The target was a Flavobacterium protein containing a ribosomal protein L7/L12 C-terminal domain, and the sequence used may represent a single domain of it. Its binding site combined an exposed strand, a short loop and the helices around them.

Target sequence: MANQIKDPIQLQVKQKEMVKIIFDGWEVGMKKIPFVKLLNERASLSLTDAKKLKDRLVDDNEIVEIKVINENLAKEILKEAQKLKVKGKILFD

The binder was a 115-residue nanobody (VHH), which began as: QLQLVESGGGLVQAGGSMRLSCAASRNISSDSVGWHRQAPGKQRELVAKITPFIIIYADSVKGRFTISRDNTKNTVYLQMNSLKVEDTAVYYCAASDKSGDKEYWGQGTQVTVSS

In silico complex, binder last:
């Protein structure tokens, strides 16, 4: 009879580590107002700052970086932004 | 009501470093706090912002400046490294509460980068 030692799934206590989202473009049909609202609601940027960040991405064709307090929030923001036709990726640094 | 007091500005040579502090009169852990700057003849621009959830930087300072918050001291810092002459400006601390309805501004601190 083989005893299988099962290690408990160790709950990893993640040290607080900022996660970077890179917004590096947009596709035709991008939903600009919903993207501004996403940044306002999920990242607590004022509407003015969120609009300016959107303008940097869309009007100036800049690559826009934000650092997010944790990985789960970063994934949620990026997923919602991609539904709005914003291009981006997450970098762990 | 929120009062913000900047400190740490002054004269520094290009390539040097400087740390600005923004002391708040109350706990600001739920506020959005940012640094803005205005050079002579230029419009005021956002340099860095820290919210409860994210940090953003102006493209011109990425990799050189770091914003941080010490909630135990009700203070936000701007660490400025690899300073350039074009970083010369009056630097202002600004904060808004969670609703975003009210903005509070400090009086500013001069940063002068000499070549």
């Amino acid at each position: 009879m083989a005893n299988q030692i099962k290690d408990p799934i160790q709950l990893q206590v993640k040290q607080k580590e900022m996660v970077k989202i890179i917004f590096d473009g947009w596709e035709v049909g991008m939903k600009k107002i919903p993207f501004v609202k996403l940044l306002n609601e999920r990242a607590s940027l004022s509407l003015t700052d969120a609009k300016k960040l959107k303008d940097r991405l869309v009007d100036d064709n800049e690559i826009v970086e934000i650092k997010v307090i944790n990985e789960n929030l970063a994934k949620e923001i990026l997923k919602e932004a991609q539904k709005l036709k914003v291009k981006g990726k997450i970098l762990f640094d | 009501q929120l009062q913000l007091v900047e400190s740490g500005g002054g004269l520094v040579q290009a390539g040097g470093s400087m740390r600005l502090s923004c002391a708040a009169s109350r706990n600001i852990s739920s506020d959005s706090v940012g640094w803005h700057r205005q050079a002579p003849g230029k419009q005021r621009e956002l340099v860095a912002k820290i919210t409860p959830f994210i940090i953003i930087y102006a493209d011109s300072v990425k990799g050189r400046f770091t914003i941080s918050r010490d909630n135990t001291k009700n203070t936000v810092y701007l660490q400025m490294n690899s300073l350039k002459v074009e970083d010369t400006a009056v630097y202002y601390c600004a904060a808004s509460d969670k609703s975003g309805d009210k903005e509070y501004w400090g009086q500013g601190t001069q940063v002068t980068v000499s070549s």

All structures and binding outcomes described here were computed, not measured. Residues are numbered sequentially along each chain, without an antibody numbering scheme.

In the starting model, CDR2 lay along the target strand, with backbone hydrogen bonds from binder Phe53 to target Ile69 and from binder Ile55 to target Lys67. The side chains of binder residues 53 to 56 covered a largely nonpolar surface, while binder Lys49 and Lys62 formed salt bridges with target Asp49 and Glu65, respectively. Each variant was built from, and compared with, the best design so far, called the parent sequence.

Variant F53L was predicted to be affinity-lowering. Binder Phe53 in CDR2 rested against target Ala43, Ser44 and Leu73, and leucine kept these neighbors along with the backbone hydrogen bond to target Ile69. The contacts therefore did not explain the loss, although the smaller side chain may have covered the patch less fully.

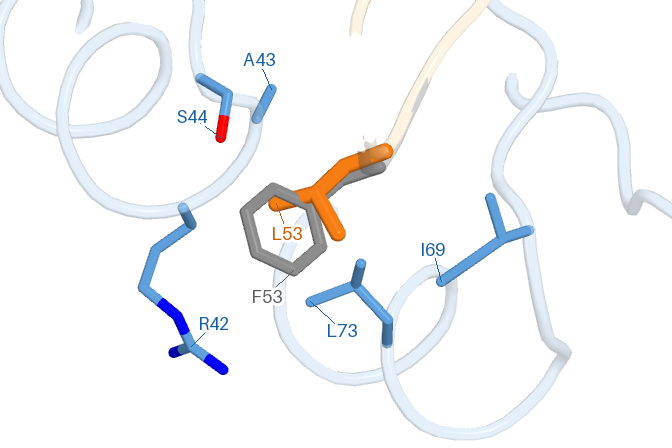
F53L beside target Arg42, Ala43, Ser44, Ile69 and Leu73, with the old side chain gray, the new one orange and target residues blue. In every panel, a dashed line is a polar contact in that particular model; some don't hold up in repeat predictions, and the text doesn't count them.

S32T/F53M rendered the binder far less potent in the predictions. Binder Ser32 in CDR1 had hydrogen-bonded to the backbone of target Ser44, which binder Phe53 also touched. The variant could not be placed reliably on the target. Threonine's extra methyl group or methionine's flexibility could have been responsible.

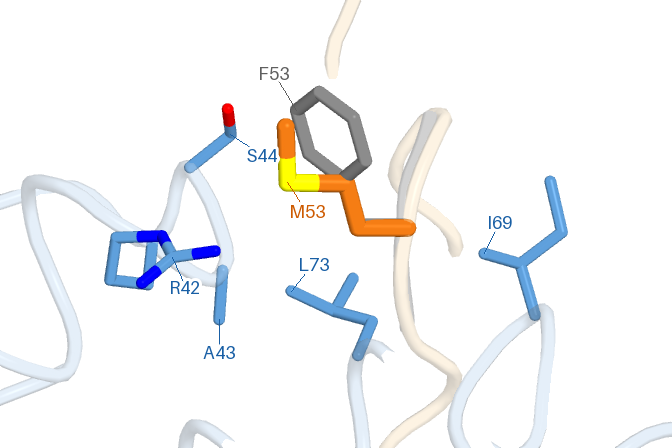
F53M laid onto the parent pose, near target Ala43, Ser44, Ile69 and Leu73.

The F53I/I54Y variant was expected to associate far less readily than the parent sequence, and gave no dependable complex. Binder Ile54 had nestled among target Ala43, Leu45, Ile66 and Val68. Tyrosine was plausibly too bulky for that space, but the simultaneous loss of the aromatic ring at position 53 left the cause open.

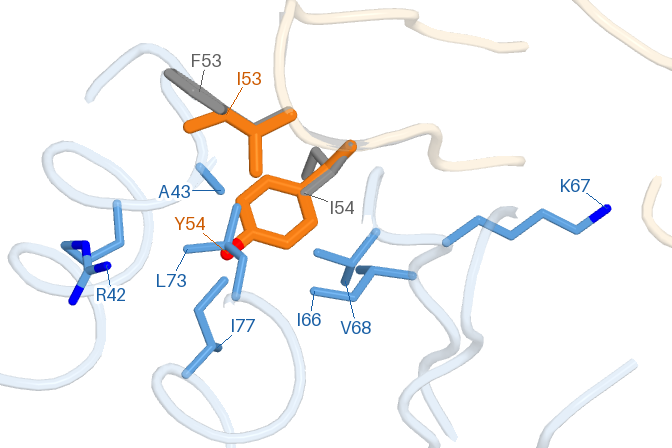
F53I/I54Y laid onto the parent pose, with target Ala43, Ile66, Val68, Leu73 and Ile77.

Our calculations indicated that K49I/I55G strongly disfavored complex formation. Isoleucine could not reproduce the salt bridge from binder Lys49 to target Asp49, and glycine removed the side chain that had lain against target Met18. No convincing binding mode remained, and this pair alone could not show which loss mattered.

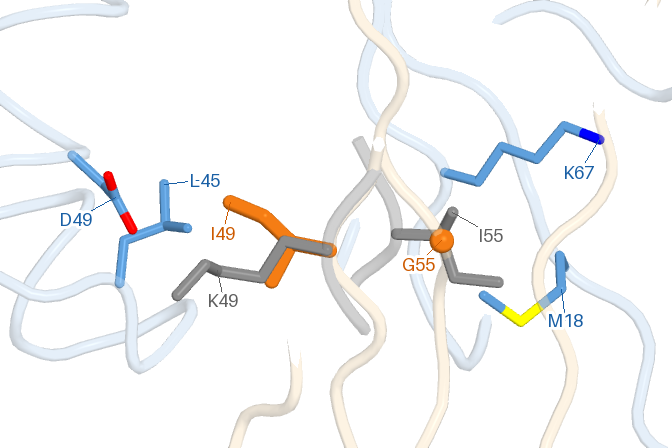
K49I/I55G overlaid on the parent pose, with target Met18, Leu45, Asp49 and Lys67.

With I54G/A58W, the result was a far looser predicted binder than the parent sequence, with an uncertain position on the target. Glycine stripped away the nonpolar contacts of binder Ile54, while tryptophan added a large ring where binder Ala58 had only grazed target Arg56. Either an empty space or new crowding could have cost binding.

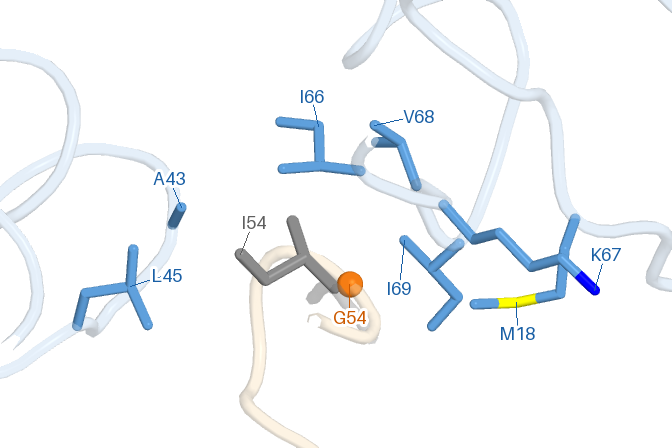
I54G overlaid on the parent pose, among target Ala43, Leu45, Ile66 and Val68.

Variant F53L/I56Y was computed to be sharply affinity-lowering, and its contacts could not be assigned. Binder Ile56 had sat against target Leu53 and Ile66. Because F53L alone had been less damaging, the tyrosine probably added to the loss, perhaps by forcing a broad, polar-tipped ring into an aliphatic contact.

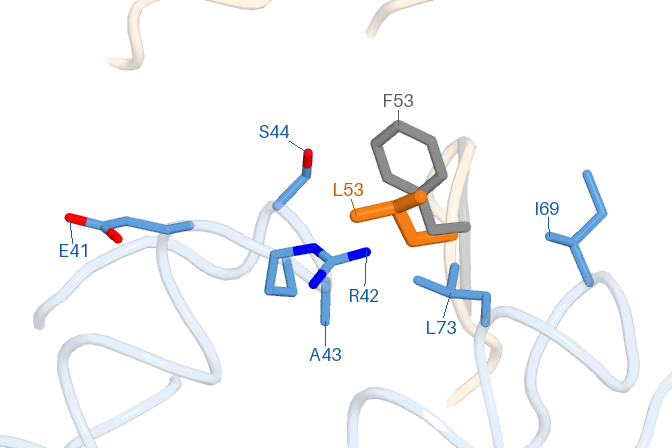
F53L from the F53L/I56Y variant, laid onto the parent pose near target Ala43, Ser44, Ile69 and Leu73.

S32E rendered the modelled binder far less potent, leaving no trustworthy arrangement of the two proteins. The small hydroxyl of binder Ser32 had reached the backbone of target Ser44. Glutamate is longer and negatively charged, so it may have crowded that loop or been repelled by nearby target Asp49.

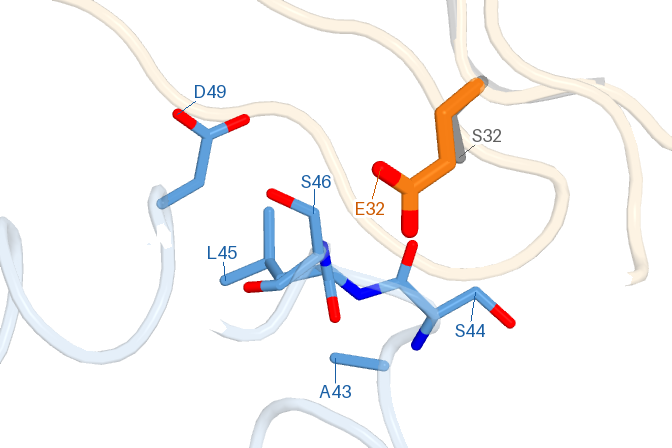
S32E superimposed on the parent pose, beside target Ser44, Leu45, Ser46 and Asp49.

The I55Y/I56K variant was predicted to associate much less readily than the parent sequence, and found no clear seat on the target. It replaced the isoleucine next to target Met18 with an aromatic ring, and the one against target Leu53 and Ile66 with a charged chain. Burying a charge is generally costly, though the tyrosine may also have contributed.

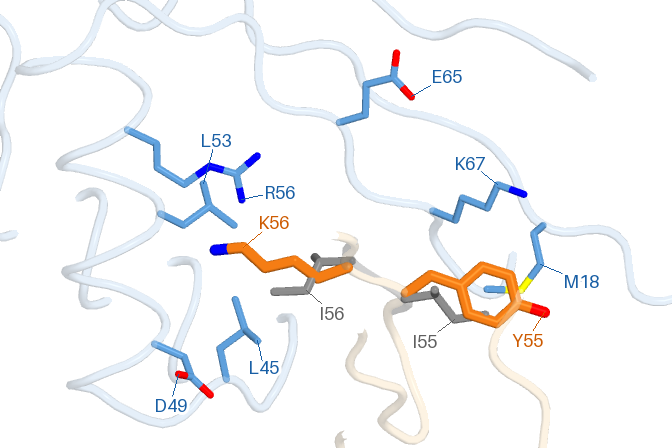
I55Y/I56K superimposed on the parent pose, with target Met18, Leu45, Leu53, Arg56 and Lys67.

Our calculations indicated that I55G alone strongly disfavored complex formation, again without a reliable bound structure. Glycine can still make backbone hydrogen bonds, but it offered nothing to target Met18 and probably loosened the segment paired with target Lys67. This mutation was thus enough to account for the earlier K49I/I55G result.

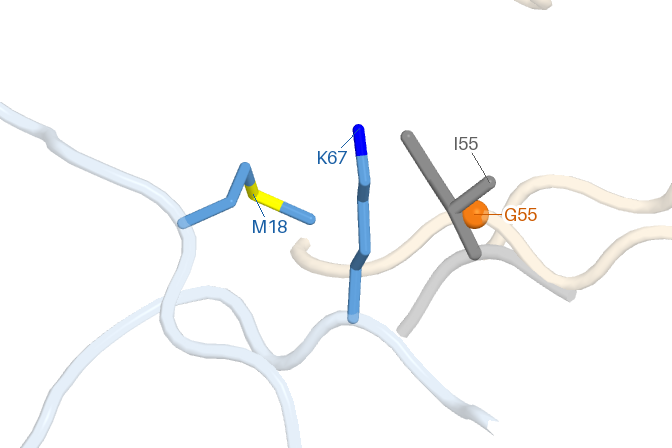
I55G laid onto the parent pose, with target Met18 and Lys67.

P52I gave a far looser predicted binder than the parent sequence, with no well-defined complex. Binder Pro52 had only brushed target Ser44 and Ile69, so its contacts explained little. A bulky nonpolar replacement may have disturbed the shape of CDR2.

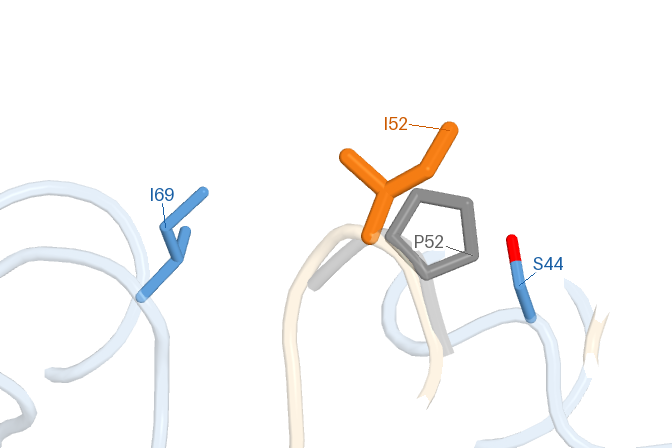
P52I laid onto the parent pose, with target Ser44 and Ile69.

Variant I54L/I55V was predicted to be strongly affinity-lowering, and its placement was doubtful. Both mutations were conservative, but leucine moved the branch point of the side chain facing target Leu45 and Val68, and valine shortened the one facing target Met18. The result suggested that this stretch needed particular shapes as well as hydrophobicity.

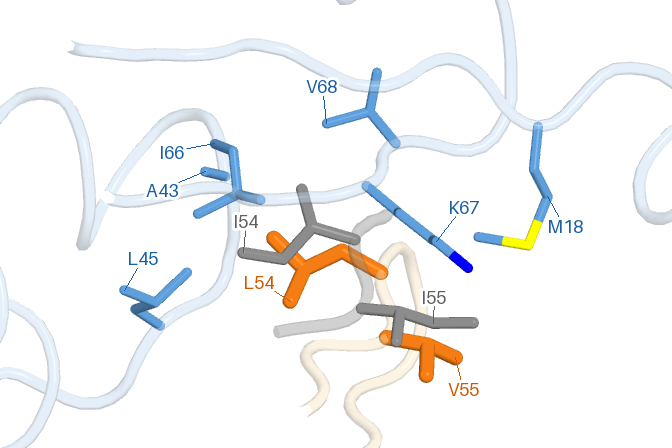
I54L/I55V with target Met18, Ala43, Leu45, Ile66, Lys67 and Val68.

I54V rendered the binder more potent in the predictions. Valine kept the contacts with target Ala43, Leu45 and Val68 and gave up the one with Ile66, while binder Ile56 gained a contact with target Leu45. Trimming one carbon while keeping the beta branch may have let the neighboring residues settle closer. I54V was carried into the parent sequence.

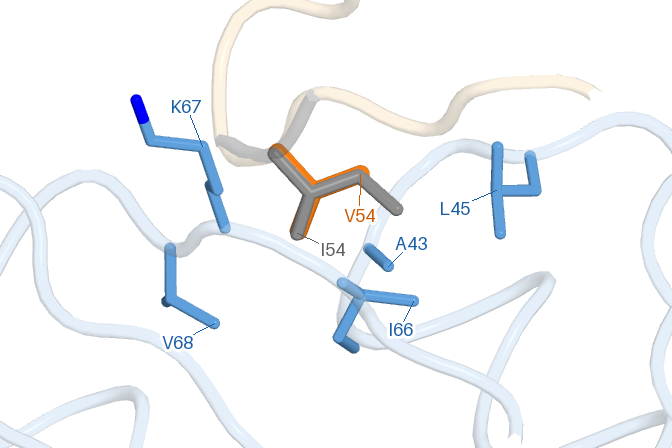
I54V among target Ala43, Leu45, Ile66, Lys67 and Val68.

The S32D/I56T variant was expected to associate far less readily than this new parent sequence. The binder adopted a different pose, in which its Asp32 lay against target Trp26 and formed a salt bridge with target Lys32, and its Thr56 hydrogen-bonded to target Asn61. These interactions apparently did not make up for the old interface, including the contacts of binder Ile56 with target Leu45, Leu53 and Ile66.

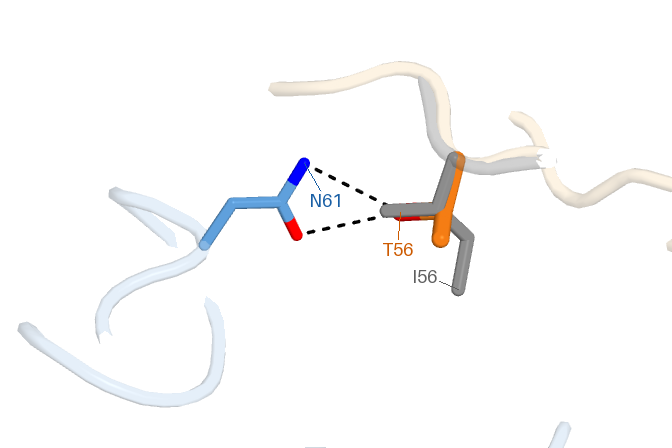
I56T near target Asn61, with the parent binder laid onto the variant's pose.

Our calculations indicated that F53L, now on the Val54 background, again disfavored complex formation. Leucine retained the contacts of phenylalanine, but binder Ser32 lost its hydrogen bond to the backbone of target Ser44. A change in CDR2 thus seemed able to alter how CDR1 met the same target loop.

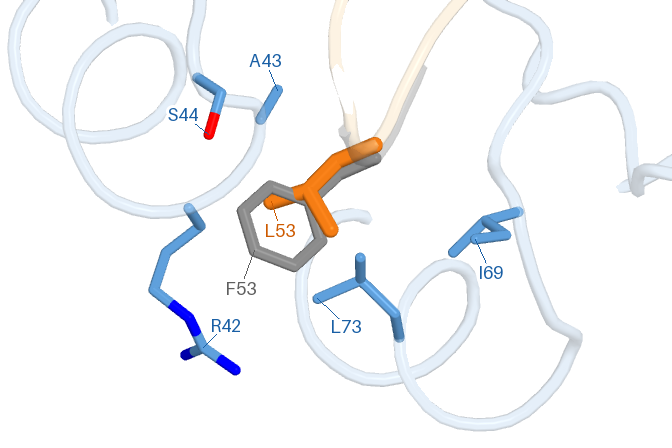
F53L with target Arg42, Ala43, Ser44, Ile69 and Leu73.

With K49N/D97P, the result was a tighter predicted binder than the parent sequence. Binder Asn49 gave up the salt bridge and only skimmed target Leu45 and Asp49. In CDR3, Pro97 lightly touched target Ser46, whereas Asp97 had made no steady contact.

The pose also shifted. Binder Ser32 exchanged its hydrogen bond to target Ser44 for one to Asp49 and settled against target Leu45 and Ser46, while binder Tyr57 lost a backbone hydrogen bond to target Arg56. The benefit may have come from this rearrangement, but neither mutation could be credited separately. Both joined the parent sequence.

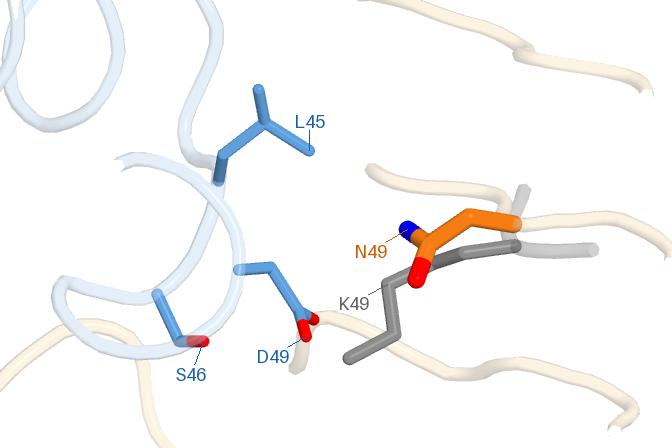
K49N beside target Leu45, Ser46 and Asp49.

Variant P52T/F53L was computed to be affinity-enhancing. Binder Thr52, like the proline, made only glancing contact with target Ser44 and Ile69. Binder Leu53, like the phenylalanine, met target Ala43, Ser44, Ile69 and Leu73 and kept its backbone hydrogen bond, so the contacts did not explain the gain. Since F53L had twice been unfavorable alone, its effect may have been offset or altered by the threonine or the shifted pose. Both mutations were carried forward.

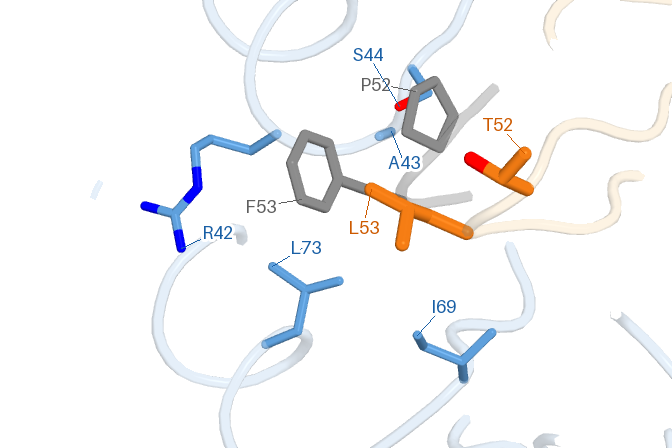
P52T/F53L with target Arg42, Ala43, Ser44, Ile69 and Leu73.

S32P/N49R rendered the modelled binder far less potent, with no credible bound arrangement. Proline removed the hydroxyl of binder Ser32, now the hydrogen-bond partner of target Asp49, and constrained the CDR1 backbone. Arginine could in principle have paired with that aspartate, but may have been too large for the shifted interface.

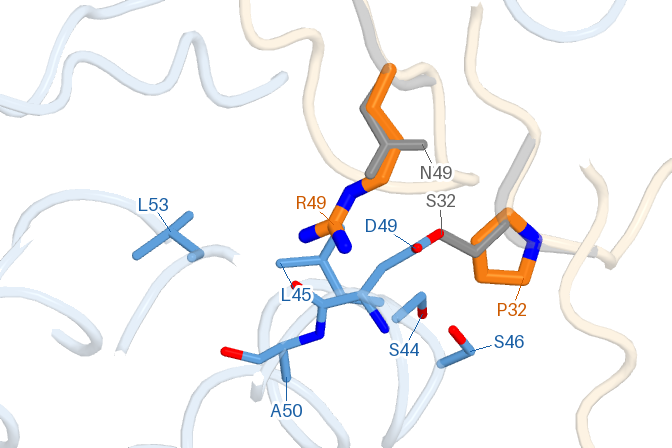
S32P/N49R overlaid on the parent pose, with target Ser44, Leu45, Ser46, Asp49 and Leu53.

The I55P/P97L variant was predicted to associate far less readily than the parent sequence, and took up a different pose. Binder Ile55 had touched target Gln15 and Met18 and paired with the backbone of target Lys67. Pro55 made no lasting contact, while binder Leu97 formed a backbone hydrogen bond with target Lys32. Proline lacks an amide hydrogen and probably interrupted the strand pairing, although its effect was not isolated.

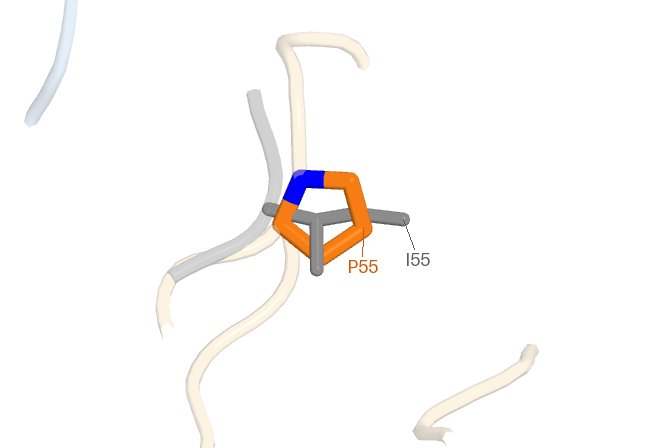
I55P, with the parent binder laid onto the variant's pose.

The best design overall was K49N/P52T/F53L/I54V/D97P. Its predicted binding ranked far above that of the starting design, and its interface was modelled with confidence.

Final sequence: QLQLVESGGGLVQAGGSMRLSCAASRNISSDSVGWHRQAPGKQRELVANITTLVIIYADSVKGRFTISRDNTKNTVYLQMNSLKVEDTAVYYCAASPKSGDKEYWGQGTQVTVSS

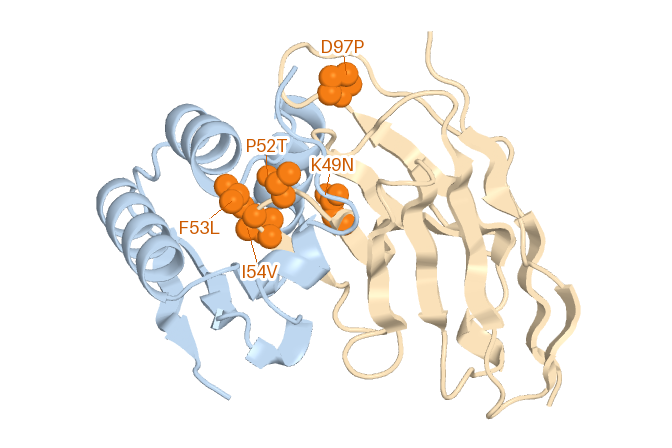
The whole final complex, with the target pale blue, the binder pale orange and the side chains that differ from the start as orange spheres.

Against this target, the predictions favored a CDR2 that paired its backbone with target Lys67 and Ile69 and presented closely fitting nonpolar side chains. Binder position 54 did best with a small, beta-branched valine against target Ala43, Leu45 and Val68. Isoleucine suited position 55, against target Gln15 and Met18, and position 56, against target Leu45 and Ile66. Position 53 took a sizeable hydrophobic residue, with phenylalanine preferred in direct comparisons and leucine accepted alongside Thr52 in the shifted pose.

Around this core, the favored model relied on polar contacts. Binder Ser32 hydrogen-bonded to target Asp49, binder Thr51 to the backbone of target Ala43, and binder Tyr57 to target Gln15. Backbone hydrogen bonds linked binder Ile67 and Lys98 to target Gln15 and Asn40, and binder Lys62 and Glu103 formed salt bridges with target Glu65 and Lys52, respectively. The salt bridge from binder position 49 was dispensable when Asn49 came with Pro97.

The predictions argued most directly against glutamate at binder position 32, isoleucine at 52 and glycine at 55. Paired mutations also cautioned against other replacements of Ser32, against glycine, leucine or tyrosine at 54, against proline at 55, and against polar, charged or aromatic residues at 56.